The target here is a putative lyase from *Methanobrevibacter woesei*, possibly one domain of a longer protein, and the binder is a nanobody of 125 residues. Every structure and every ranking below is computed; no measured affinity supports any of them, and whether these designs bind in reality is unknown.

Target sequence: METIIYSTLQFNIMNIRYTTIIVNDMEESVNFYKEVFGFEVEKELNMPDKQIKFLTGENGSGVELIKEEDTEIGLNAIAVSVDDVEKAIEEIKSKIPTVEVQIVDVPNGKLGFVSDPNGVTIAISQK

Starting nanobody: QVQLVESGGGVVQPGRSLRLSCAASGSLSSFKLIGWYRQAPGKQRELVASIRNDDNKLNYADSVKGRFTISRDNSKNTMYLQMNSLKPEDTAVYYCYAKLDPKFGKIPPWYNSYWGQGTQVTVSS

The two are predicted to dock like this:
């Protein structure tokens, strides 16, 4: 009993951090989430070819809004945050050995990408 | 991984023409979008012209429509920007640009683009 509870508390805790949405108009979309759901802009990235804004509520979860030309408007991905990306990928592969996981190196570590059974993109990132 | 190299920049008088070239280390047809951006001193980098590979749709900034023409030669793996009737306002560093096609792997949106190092175009009397 107690050993099982302690082992459960040591599990890699995973949370949905953001839902990624490609938007047509950044200002209109930001205003929608702020006015309707009370989200606030947490951070933003402005690159020459795209704008990215992260909007979150008080629990720290929310949406990643991306304005990028010639990209399909709408739901794009679900971002799951984990304590350790490489360990999370190993656990996923042990549970579903046939799954394909793409790993991408980024300045601050690694990102994992998997598709769920419906073709939904799941991004796995460091907390 | 993918390298983009611009050439053809220089100093020209108003009303003259220049042709920029961008050589790619990978096949240009394997990108989702290819094109040119420019950055004038003290300004943000802006789109000048692009080709969407799915349907060859061309897009131009309003400030260059009718003066600039984007094209590509897949056999040479090179894209071009023909710049006619140049104005002092066209003075900028011009960057070759390519956006990855998702069918060649998942890439984070903030890393799905490749840029050349830029070539200076200066239009002055």
């Amino acid at each position: 009993m107690e050993t099982i509870i302690y082992s459960t508390l040591q599990f890699n805790i995973m949370n949905i951090r953001y839902t990624t949405i490609i938007v047509n108009d950044m200002e209109e979309s930001v205003n929608f989430y702020k006015e309707v759901f009370g989200f606030e802009v947490e951070k933003e990235l402005n690159m020459p070819d795209k704008q990215i804004k992260f909007l979150t509520g008080e629990n720290g979860s929310g949406v990643e809004l991306i304005k990028e030309e010639d990209t399909e408007i709408g739901l794009n991905a679900i971002a799951v945050s984990v304590d350790d990306v490489e360990k999370a990928i190993e656990e996923i592969k042990s549970k579903i050995p046939t799954v394909e996981v793409q790993i991408v190196d980024v300045p601050n570590g690694k990102l994992g990408f998997v598709s769920d059974p419906n073709g939904v993109t799941i991004a796995i990132s460091q907390k | 991984q993918v390298q983009l190299v611009e050439s053809g920049g220089g100093v020209v008088q108003p009303g003259r023409s220049l042709r920029l070239s961008c050589a790619a280390s990978g096949s240009l047809s394997s990108f989702k979008l290819i094109g040119w951006y420019r950055q004038a001193p003290g300004k943000q980098r802006e789109l000048v012209a692009s080709i969407r590979n799915d349907d060859n749709k061309l897009n131009y900034a309003d400030s260059v429509k009718g003066r600039f023409t984007i094209s590509r030669d897949n056999s040479k793996n090179t894209m071009y920007l023909q710049m006619n009737s140049l104005k002092p306002e066209d003075t900028a560093v011009y960057y070759c640009y390519a956006k990855l096609d998702p069918k060649f792997g998942k890439i984070p949106p903030w890393y799905n683009s490749y840029w050349g190092q830029g070539t200076q175009v200066t239009v002055s009397s």

Binder residues are numbered straight along the chain, not by an antibody scheme. In the starting model, the long third loop (CDR3) does most of the work. At one end, the binder's Tyr97 packs on the target's Asp49 and hydrogen-bonds to it, while Lys99 forms a salt bridge with Glu68 and hydrogen-bonds to Thr71 and to the backbone of Glu69. Further along, Lys106 reaches Gln102, Phe113 and Thr121, Pro108 and Trp110 lie against nonpolar side chains, and Asn112 and Ser113 hydrogen-bond around Lys50. Outside this loop, Arg52 in CDR2 pairs with Asp70, and the framework residues Tyr37, Arg45 and Trp115 rest on Pro48 and Asp49. Each round below alters the best design so far, called the template.

Round one combines K32Y, L33H and Y97H. The trio comes out behind in the prediction, so the starting design remains the template. Lys32 and Leu33, both in CDR1, make only marginal contact with the target's Asp70, whereas Tyr97 has a firm hold on Asp49. The variant's own placement is too uncertain to show what replaces these contacts. Disturbing Tyr97 is the likeliest cost, though the three changes are not separated.

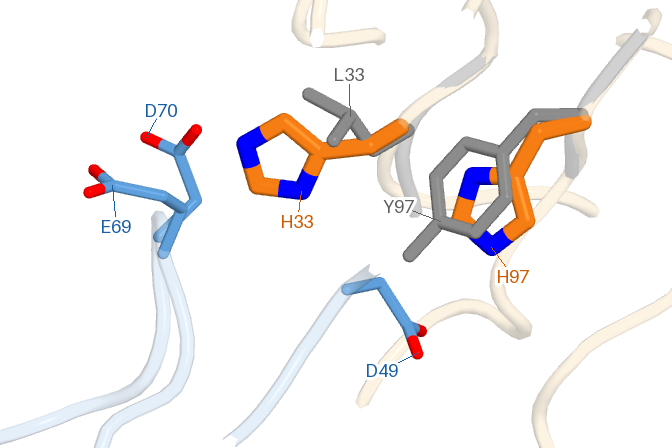
Round one, with Y97H and L33H laid onto the earlier pose near the target's Asp49, Glu69 and Asp70; old side chains are gray, new ones orange and target residues blue. In every panel, a dashed line is a polar contact in that particular model; a bond that most other predictions lack is treated as absent in the text.

Round two pairs K106L with W110E, both in CDR3. Together they are predicted to be harmless, about level with the template, which stays as it was. Lys106 had hydrogen bonds to Gln102 and Thr121 and packing on Phe113; Trp110 had lain on the target's Met47, Ile52 and Leu111. No reliable new contacts can be read for Leu106 or Glu110. The old contacts alone would suggest a loss, so they do not explain the even result.

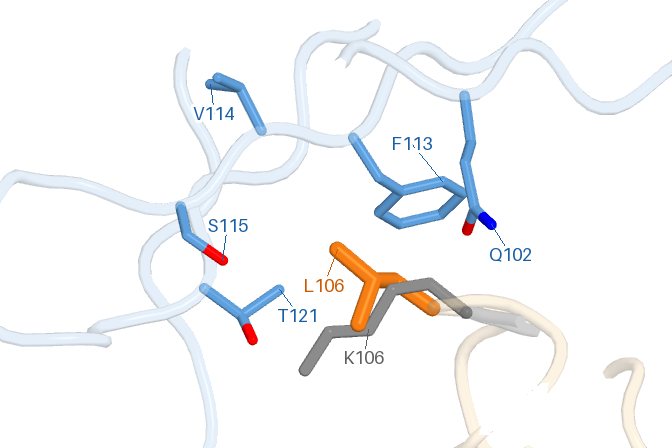
K106L, shown with the target's Gln102, Phe113, Val114, Ser115 and Thr121.

Round three makes three changes in CDR3: L100I, G105T and I107L. The set is predicted to be helpful and becomes the new template. Residue 100 has no steady contact before or after, and residue 105 only grazes the target's Gln102 in both versions. Leu107, however, now packs on Val104, where Ile107 had made only slight contact, and the unchanged Trp110 gains packing on Leu45. Better nonpolar contact at residue 107 may contribute, but the gain belongs to the set.

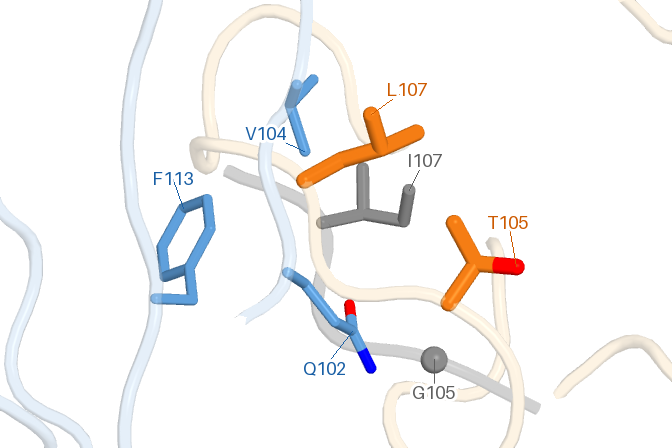
I107L and G105T beside the target's Gln102, Val104 and Phe113.

Round four tries K106Y with L107K. This pair comes out behind in the prediction, and the round-three template is kept. Tyr106 retains the backbone hydrogen bond to Gln102 and packs on Phe113 and Thr121, but the lysine's hydrogen bond to Thr121 is gone. Lys107 still packs on Val104, and Pro109 loses its packing on Ile52. A charged side chain is probably a poorer match than leucine for nonpolar Val104, though the pair cannot be divided.

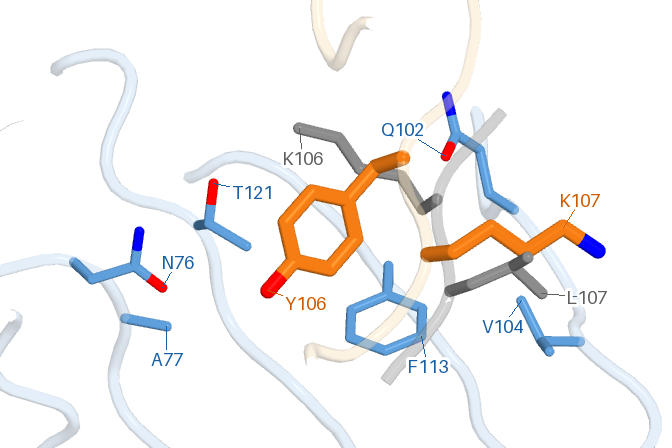
K106Y and L107K, with the target's Asn76, Ala77, Gln102, Val104, Phe113 and Thr121 drawn.

Round five joins L33I in CDR1 to W110R in CDR3. The prediction puts them level with the template, which does not change. Ile33 touches Asp70 as lightly as Leu33 did. Arg110 exchanges the tryptophan's packing on Met47 for packing on Phe54 and a salt bridge with Glu64, while keeping Leu45. Elsewhere, Tyr37 loses Asp49, Lys106 loses its packing on Gln102, and Pro109 shifts from Ile52 to Lys50. The new charge pairing may simply be offset by these losses.

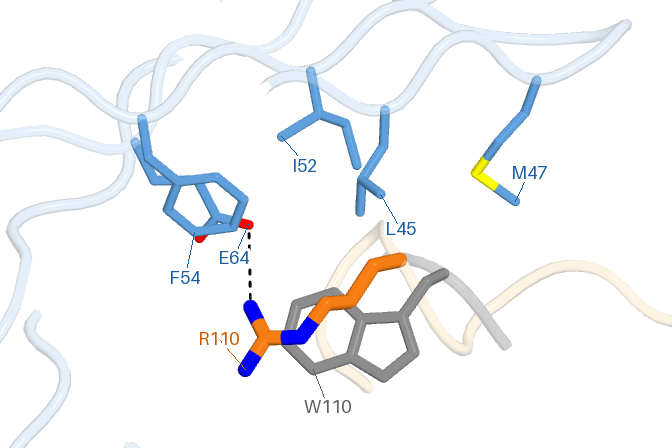
W110R among the target's Leu45, Met47, Ile52, Phe54 and Glu64.

Round six brings together L33Y, L107F and Y111Q. The combination is predicted to be harmful, and the template stands. Leu107 had packed on Val104, and Tyr111 on Val106 and Pro107; Leu33 had little to lose. The variant is not placed confidently enough to reveal its new contacts. Exchanging aromatic Tyr111 for polar glutamine beside nonpolar residues is one plausible cost, but the larger Phe107 could equally be involved.

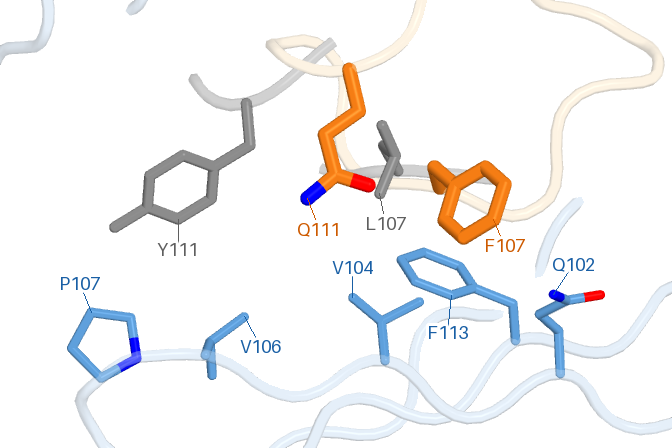
L107F and Y111Q near the target's Gln102, Val104, Val106, Pro107 and Phe113.

Round seven returns to W110R, now alongside K106P. Again the outcome is predicted to be about even, with no new template. Pro106 still packs on Gln102 and Phe113 but gives up the backbone hydrogen bond to Gln102 and the lysine's bond to Thr121. Arg110 packs on Leu45, this time without the salt bridge to Glu64. Tyr111 gains packing on the target's Leu111, and Pro109 again trades Ile52 for Lys50. The retained nonpolar packing may help balance the lost hydrogen bonds.

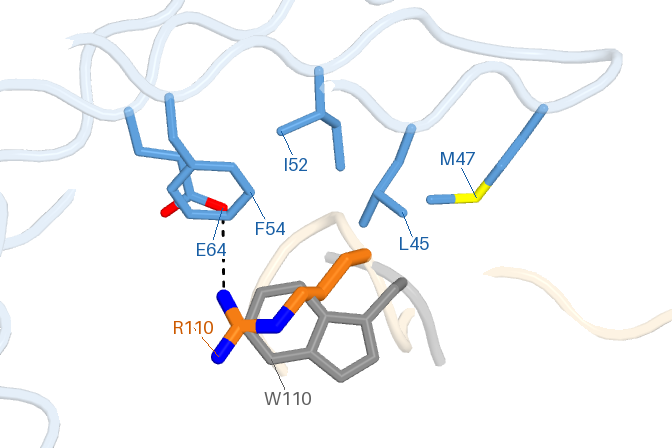
W110R in its second pairing, with the target's Leu45, Met47, Ile52, Phe54 and Glu64.

Round eight changes three separate places: R52N in CDR2, and K106W and S113R in CDR3. The result falls far behind in the prediction, leaving the template in place. Arg52 had a salt bridge with Asp70, Lys106 had its bonds to Gln102 and Thr121, and Ser113 had hydrogen bonds to Asp49 and Lys50. The new arrangement cannot be read with confidence. Asparagine carries no charge to pair with Asp70, which may be part of the large loss; the shares of the other two are unknown.

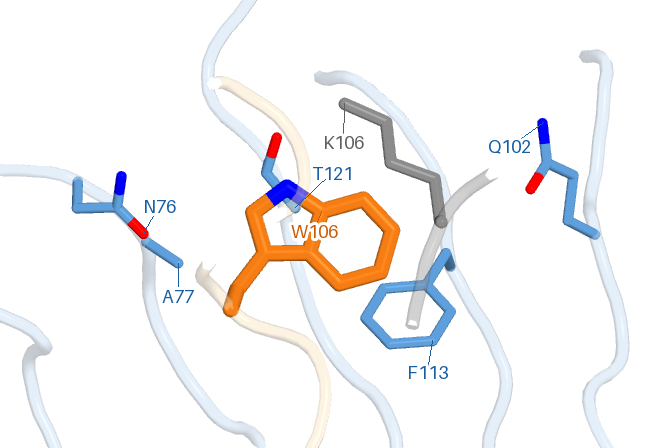
K106W laid onto the earlier pose, with the target's Asn76, Ala77, Gln102, Phe113 and Thr121.

Round nine introduces Y97N and S113G. Both sit where CDR3 meets Asp49, and together they are predicted to be strongly harmful; the template is retained. Tyr97 had packed on Asp49 and hydrogen-bonded to it, and Ser113 had bonded to Asp49 and Lys50. No dependable pose shows what Asn97 or Gly113 does instead. Glycine has no side chain to replace the serine's hydrogen bonds, and asparagine lacks the tyrosine's aromatic ring, so a weaker hold here is a reasonable inference.

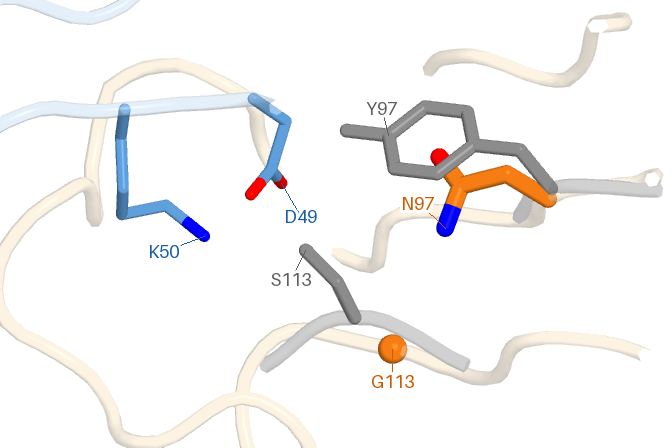
S113G and Y97N laid onto the earlier pose around the target's Asp49 and Lys50.

Round ten tests Y97E together with L33I. The pair lands far behind in the prediction, and the template carries on. Leu33 contributes little, and L33I was part of an even result in round five, so suspicion falls mainly on residue 97. There, Tyr97 had its packing and hydrogen bond with Asp49. The new pose is unclear, but a negative glutamate facing a negative aspartate would be expected to repel.

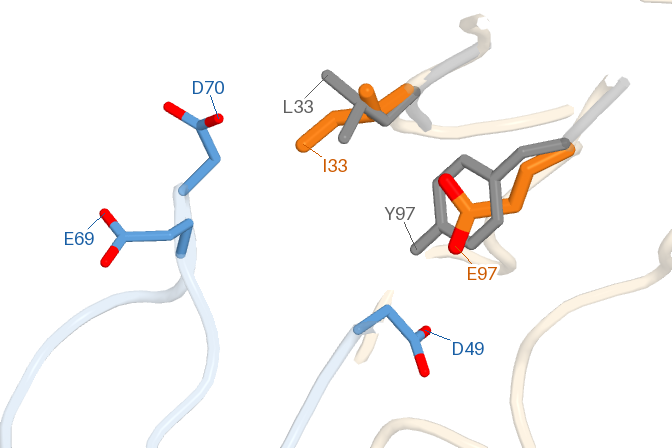
Y97E and L33I laid onto the earlier pose near the target's Asp49, Glu69 and Asp70.

Round eleven couples T105P with W110F. They are predicted to do great harm, and the template is unchanged. Thr105 had only brushed Gln102, while Trp110 had packed on Leu45 and Met47. Phenylalanine is still aromatic and nonpolar, so the known contacts do not account for so large a drop. Proline's stiffness in the loop is a possible cause, but neither change is tested alone.

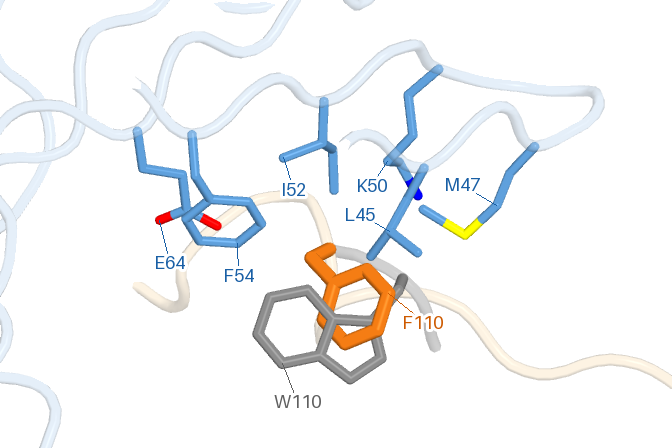
W110F with the target's Leu45, Met47, Lys50, Ile52, Phe54 and Glu64.

Round twelve combines P109A with W110R. This pair comes out ahead in the prediction and becomes the new template. Ala109 keeps the backbone hydrogen bond to Lys50, adds one to Asn76 and still packs on Ile66, though it loses Ile52. Arg110 packs on Ile52 and Phe54 and pairs with Glu64. Nearby, Lys99 gains a bond to the backbone of Asp70 and Leu107 gains packing on Phe113, while Lys106 gives up its contacts with Gln102 and Phe113 for a bond to the backbone of Gly119. Since W110R was twice part of an even result, the smaller, less rigid alanine may matter, but P109A has not been tried without it.

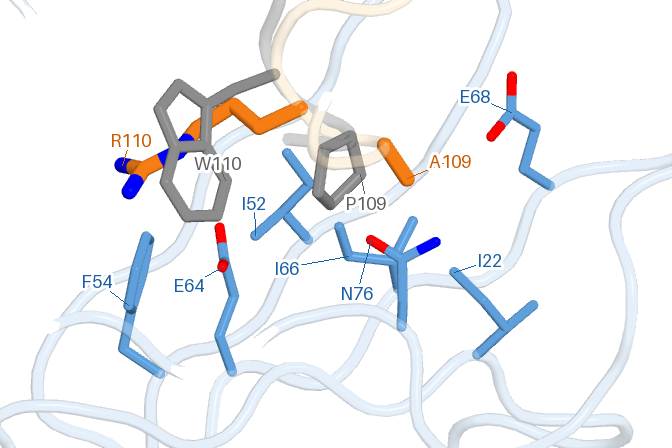
W110R and P109A, with the old binder laid onto the new pose and the target's Ile22, Ile52, Phe54, Glu64, Ile66, Glu68 and Asn76 drawn.

Round thirteen makes P102K and Y111L. The two are predicted to be helpful together, and the template moves forward again. Pro102 had no steady contact; Lys102 hydrogen-bonds to Thr121 and to the backbone of Asn76. Leu111 leaves the target's Leu111 and packs on Phe113. Thr105 now hydrogen-bonds to Gln102, and Lys106 forms a salt bridge with Glu100 and regains its backbone bond to Gln102. Some contacts go: Lys106 with Gly119, Pro108 with Ala77, and Arg110 with Phe54. The added polar contacts plausibly outweigh them.

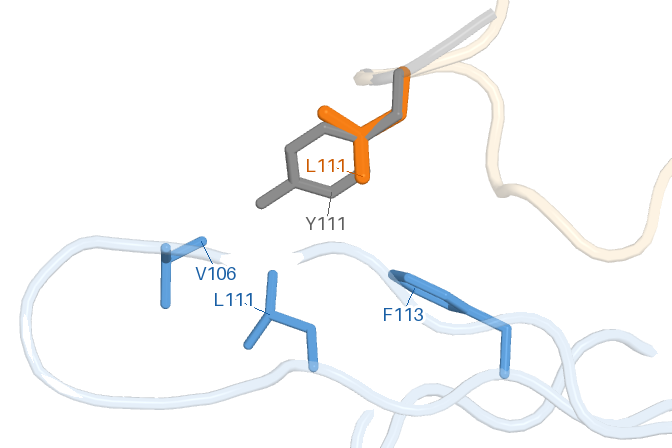
Y111L beside the target's Val106, Leu111 and Phe113.

Round fourteen replaces three polar residues with aromatic ones: K99Y, K106Y and N112W. The variant falls far behind in the prediction, so the round-thirteen template stays. Lys99 had paired with Glu68 and bonded to Thr71 and the backbones of Glu69 and Asp70. Lys106 had paired with Glu100, and Asn112 had bonded to Lys50 and Glu68. The replacement contacts are not resolved. Losing two positive charges opposite acidic residues is a likely contributor, without showing which change costs most.

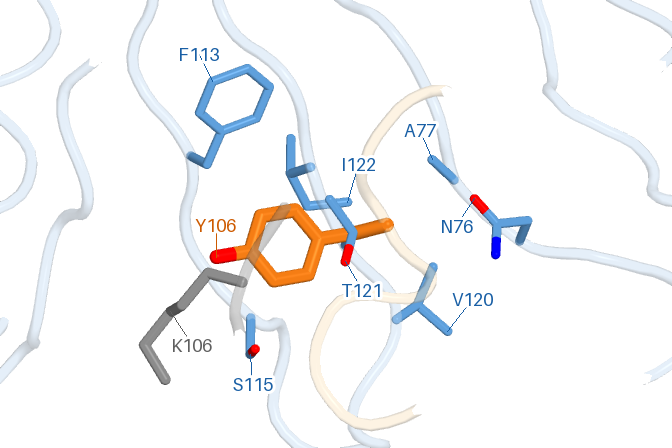
K106Y laid onto the earlier pose, with the target's Asn76, Ala77, Phe113, Ser115, Val120, Thr121 and Ile122.

Round fifteen sets two glycines into the loop, L107G and A109G. The prediction is again of severe harm, and the template holds. Leu107 had packed on Gln102 and Phe113, while Ala109 had made backbone hydrogen bonds to Lys50 and Asn76. The variant's pose is too uncertain to say whether those bonds survive. Glycine cannot replace leucine's side-chain packing, which probably explains part of the loss.

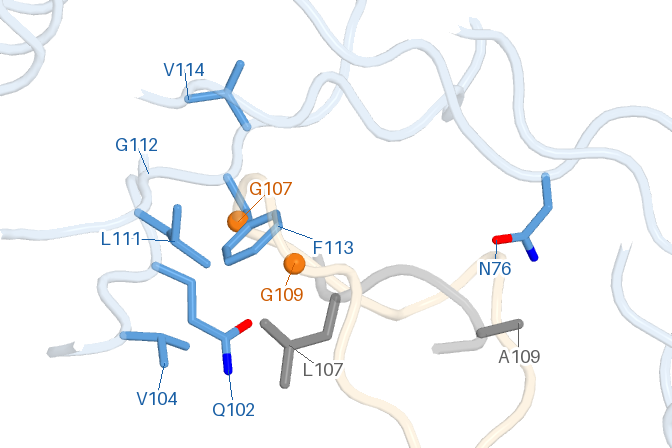
A109G and L107G laid onto the earlier pose near the target's Asn76, Gln102, Val104, Leu111, Gly112, Phe113 and Val114.

Round sixteen offers T105I and N112M. Both are predicted to be very harmful in combination, and the template is not replaced. Thr105 had hydrogen-bonded to Gln102, and Asn112 to Lys50 and Glu68. No trustworthy new contacts emerge for Ile105 or Met112. Neither nonpolar side chain can make the hydrogen bonds of the residue it replaces, a likely reason for the drop, though the blame cannot be apportioned.

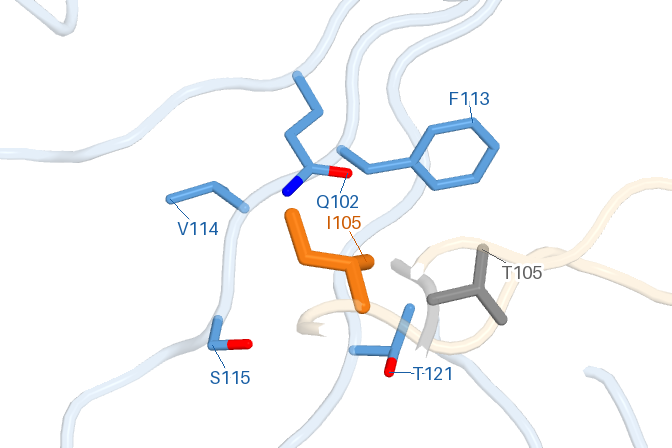
T105I with the target's Gln102, Phe113, Val114, Ser115 and Thr121.

The best design overall is therefore the round-thirteen template, which carries L100I, P102K, G105T, I107L, P109A, W110R and Y111L. It is predicted to be far better than the starting nanobody, and its modelled interface is held with moderate confidence.

Final nanobody: QVQLVESGGGVVQPGRSLRLSCAASGSLSSFKLIGWYRQAPGKQRELVASIRNDDNKLNYADSVKGRFTISRDNSKNTMYLQMNSLKPEDTAVYYCYAKIDKKFTKLPARLNSYWGQGTQVTVSS

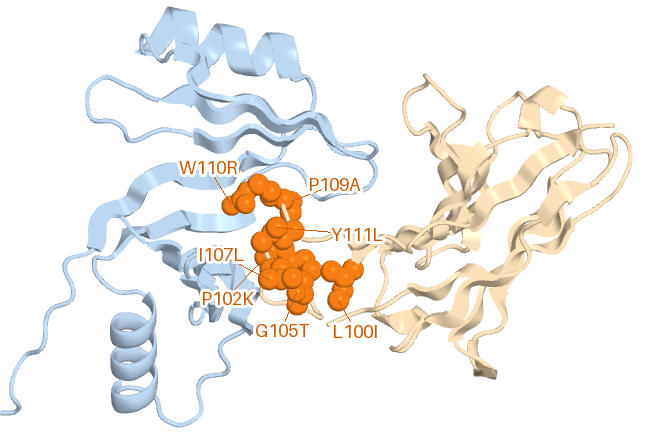
The whole final complex, with the target pale blue, the binder pale orange and the side chains that differ from the start shown as orange spheres.

What the predictions favor is a CDR3 that matches a mixed surface piece by piece. Around the target's Asp49, they favor tyrosine at 97: histidine, asparagine and glutamate all appear in losing sets. Serine at 113 and asparagine at 112 supply hydrogen bonds nearby, and every set that replaces either falls far behind. The acidic stretch from Glu68 to Asp70 suits positive charge, with Lys99 and Arg52 in place, though each was changed only alongside other residues.

Near Gln102, Phe113 and Thr121, the favored loop mixes polar and nonpolar side chains. Lys102 and Thr105 add hydrogen bonds, while Leu107 and Leu111 supply packing. Lysine, phenylalanine and glycine at 107, and glutamine at 111, occur only in losing sets. Lys106 is less clear-cut: leucine and proline there were harmless in early pairings, before the model showed its salt bridge with Glu100, whereas tyrosine and tryptophan appear only in losing sets.

At 110, arginine can reach Glu64, but it improves the prediction only together with alanine at 109; tryptophan and glutamate are also tolerated in even results. Alanine at 109 is favored over proline in that pairing, and glycine there belongs to a losing set. The cautious course is to keep the tyrosine, serine and asparagine anchors, place positive charge opposite acidic residues, keep nonpolar packing near Phe113, and avoid glycine or proline where they appear only in losing sets. Because the changes came in groups, these are preferences to test one at a time, not settled rules.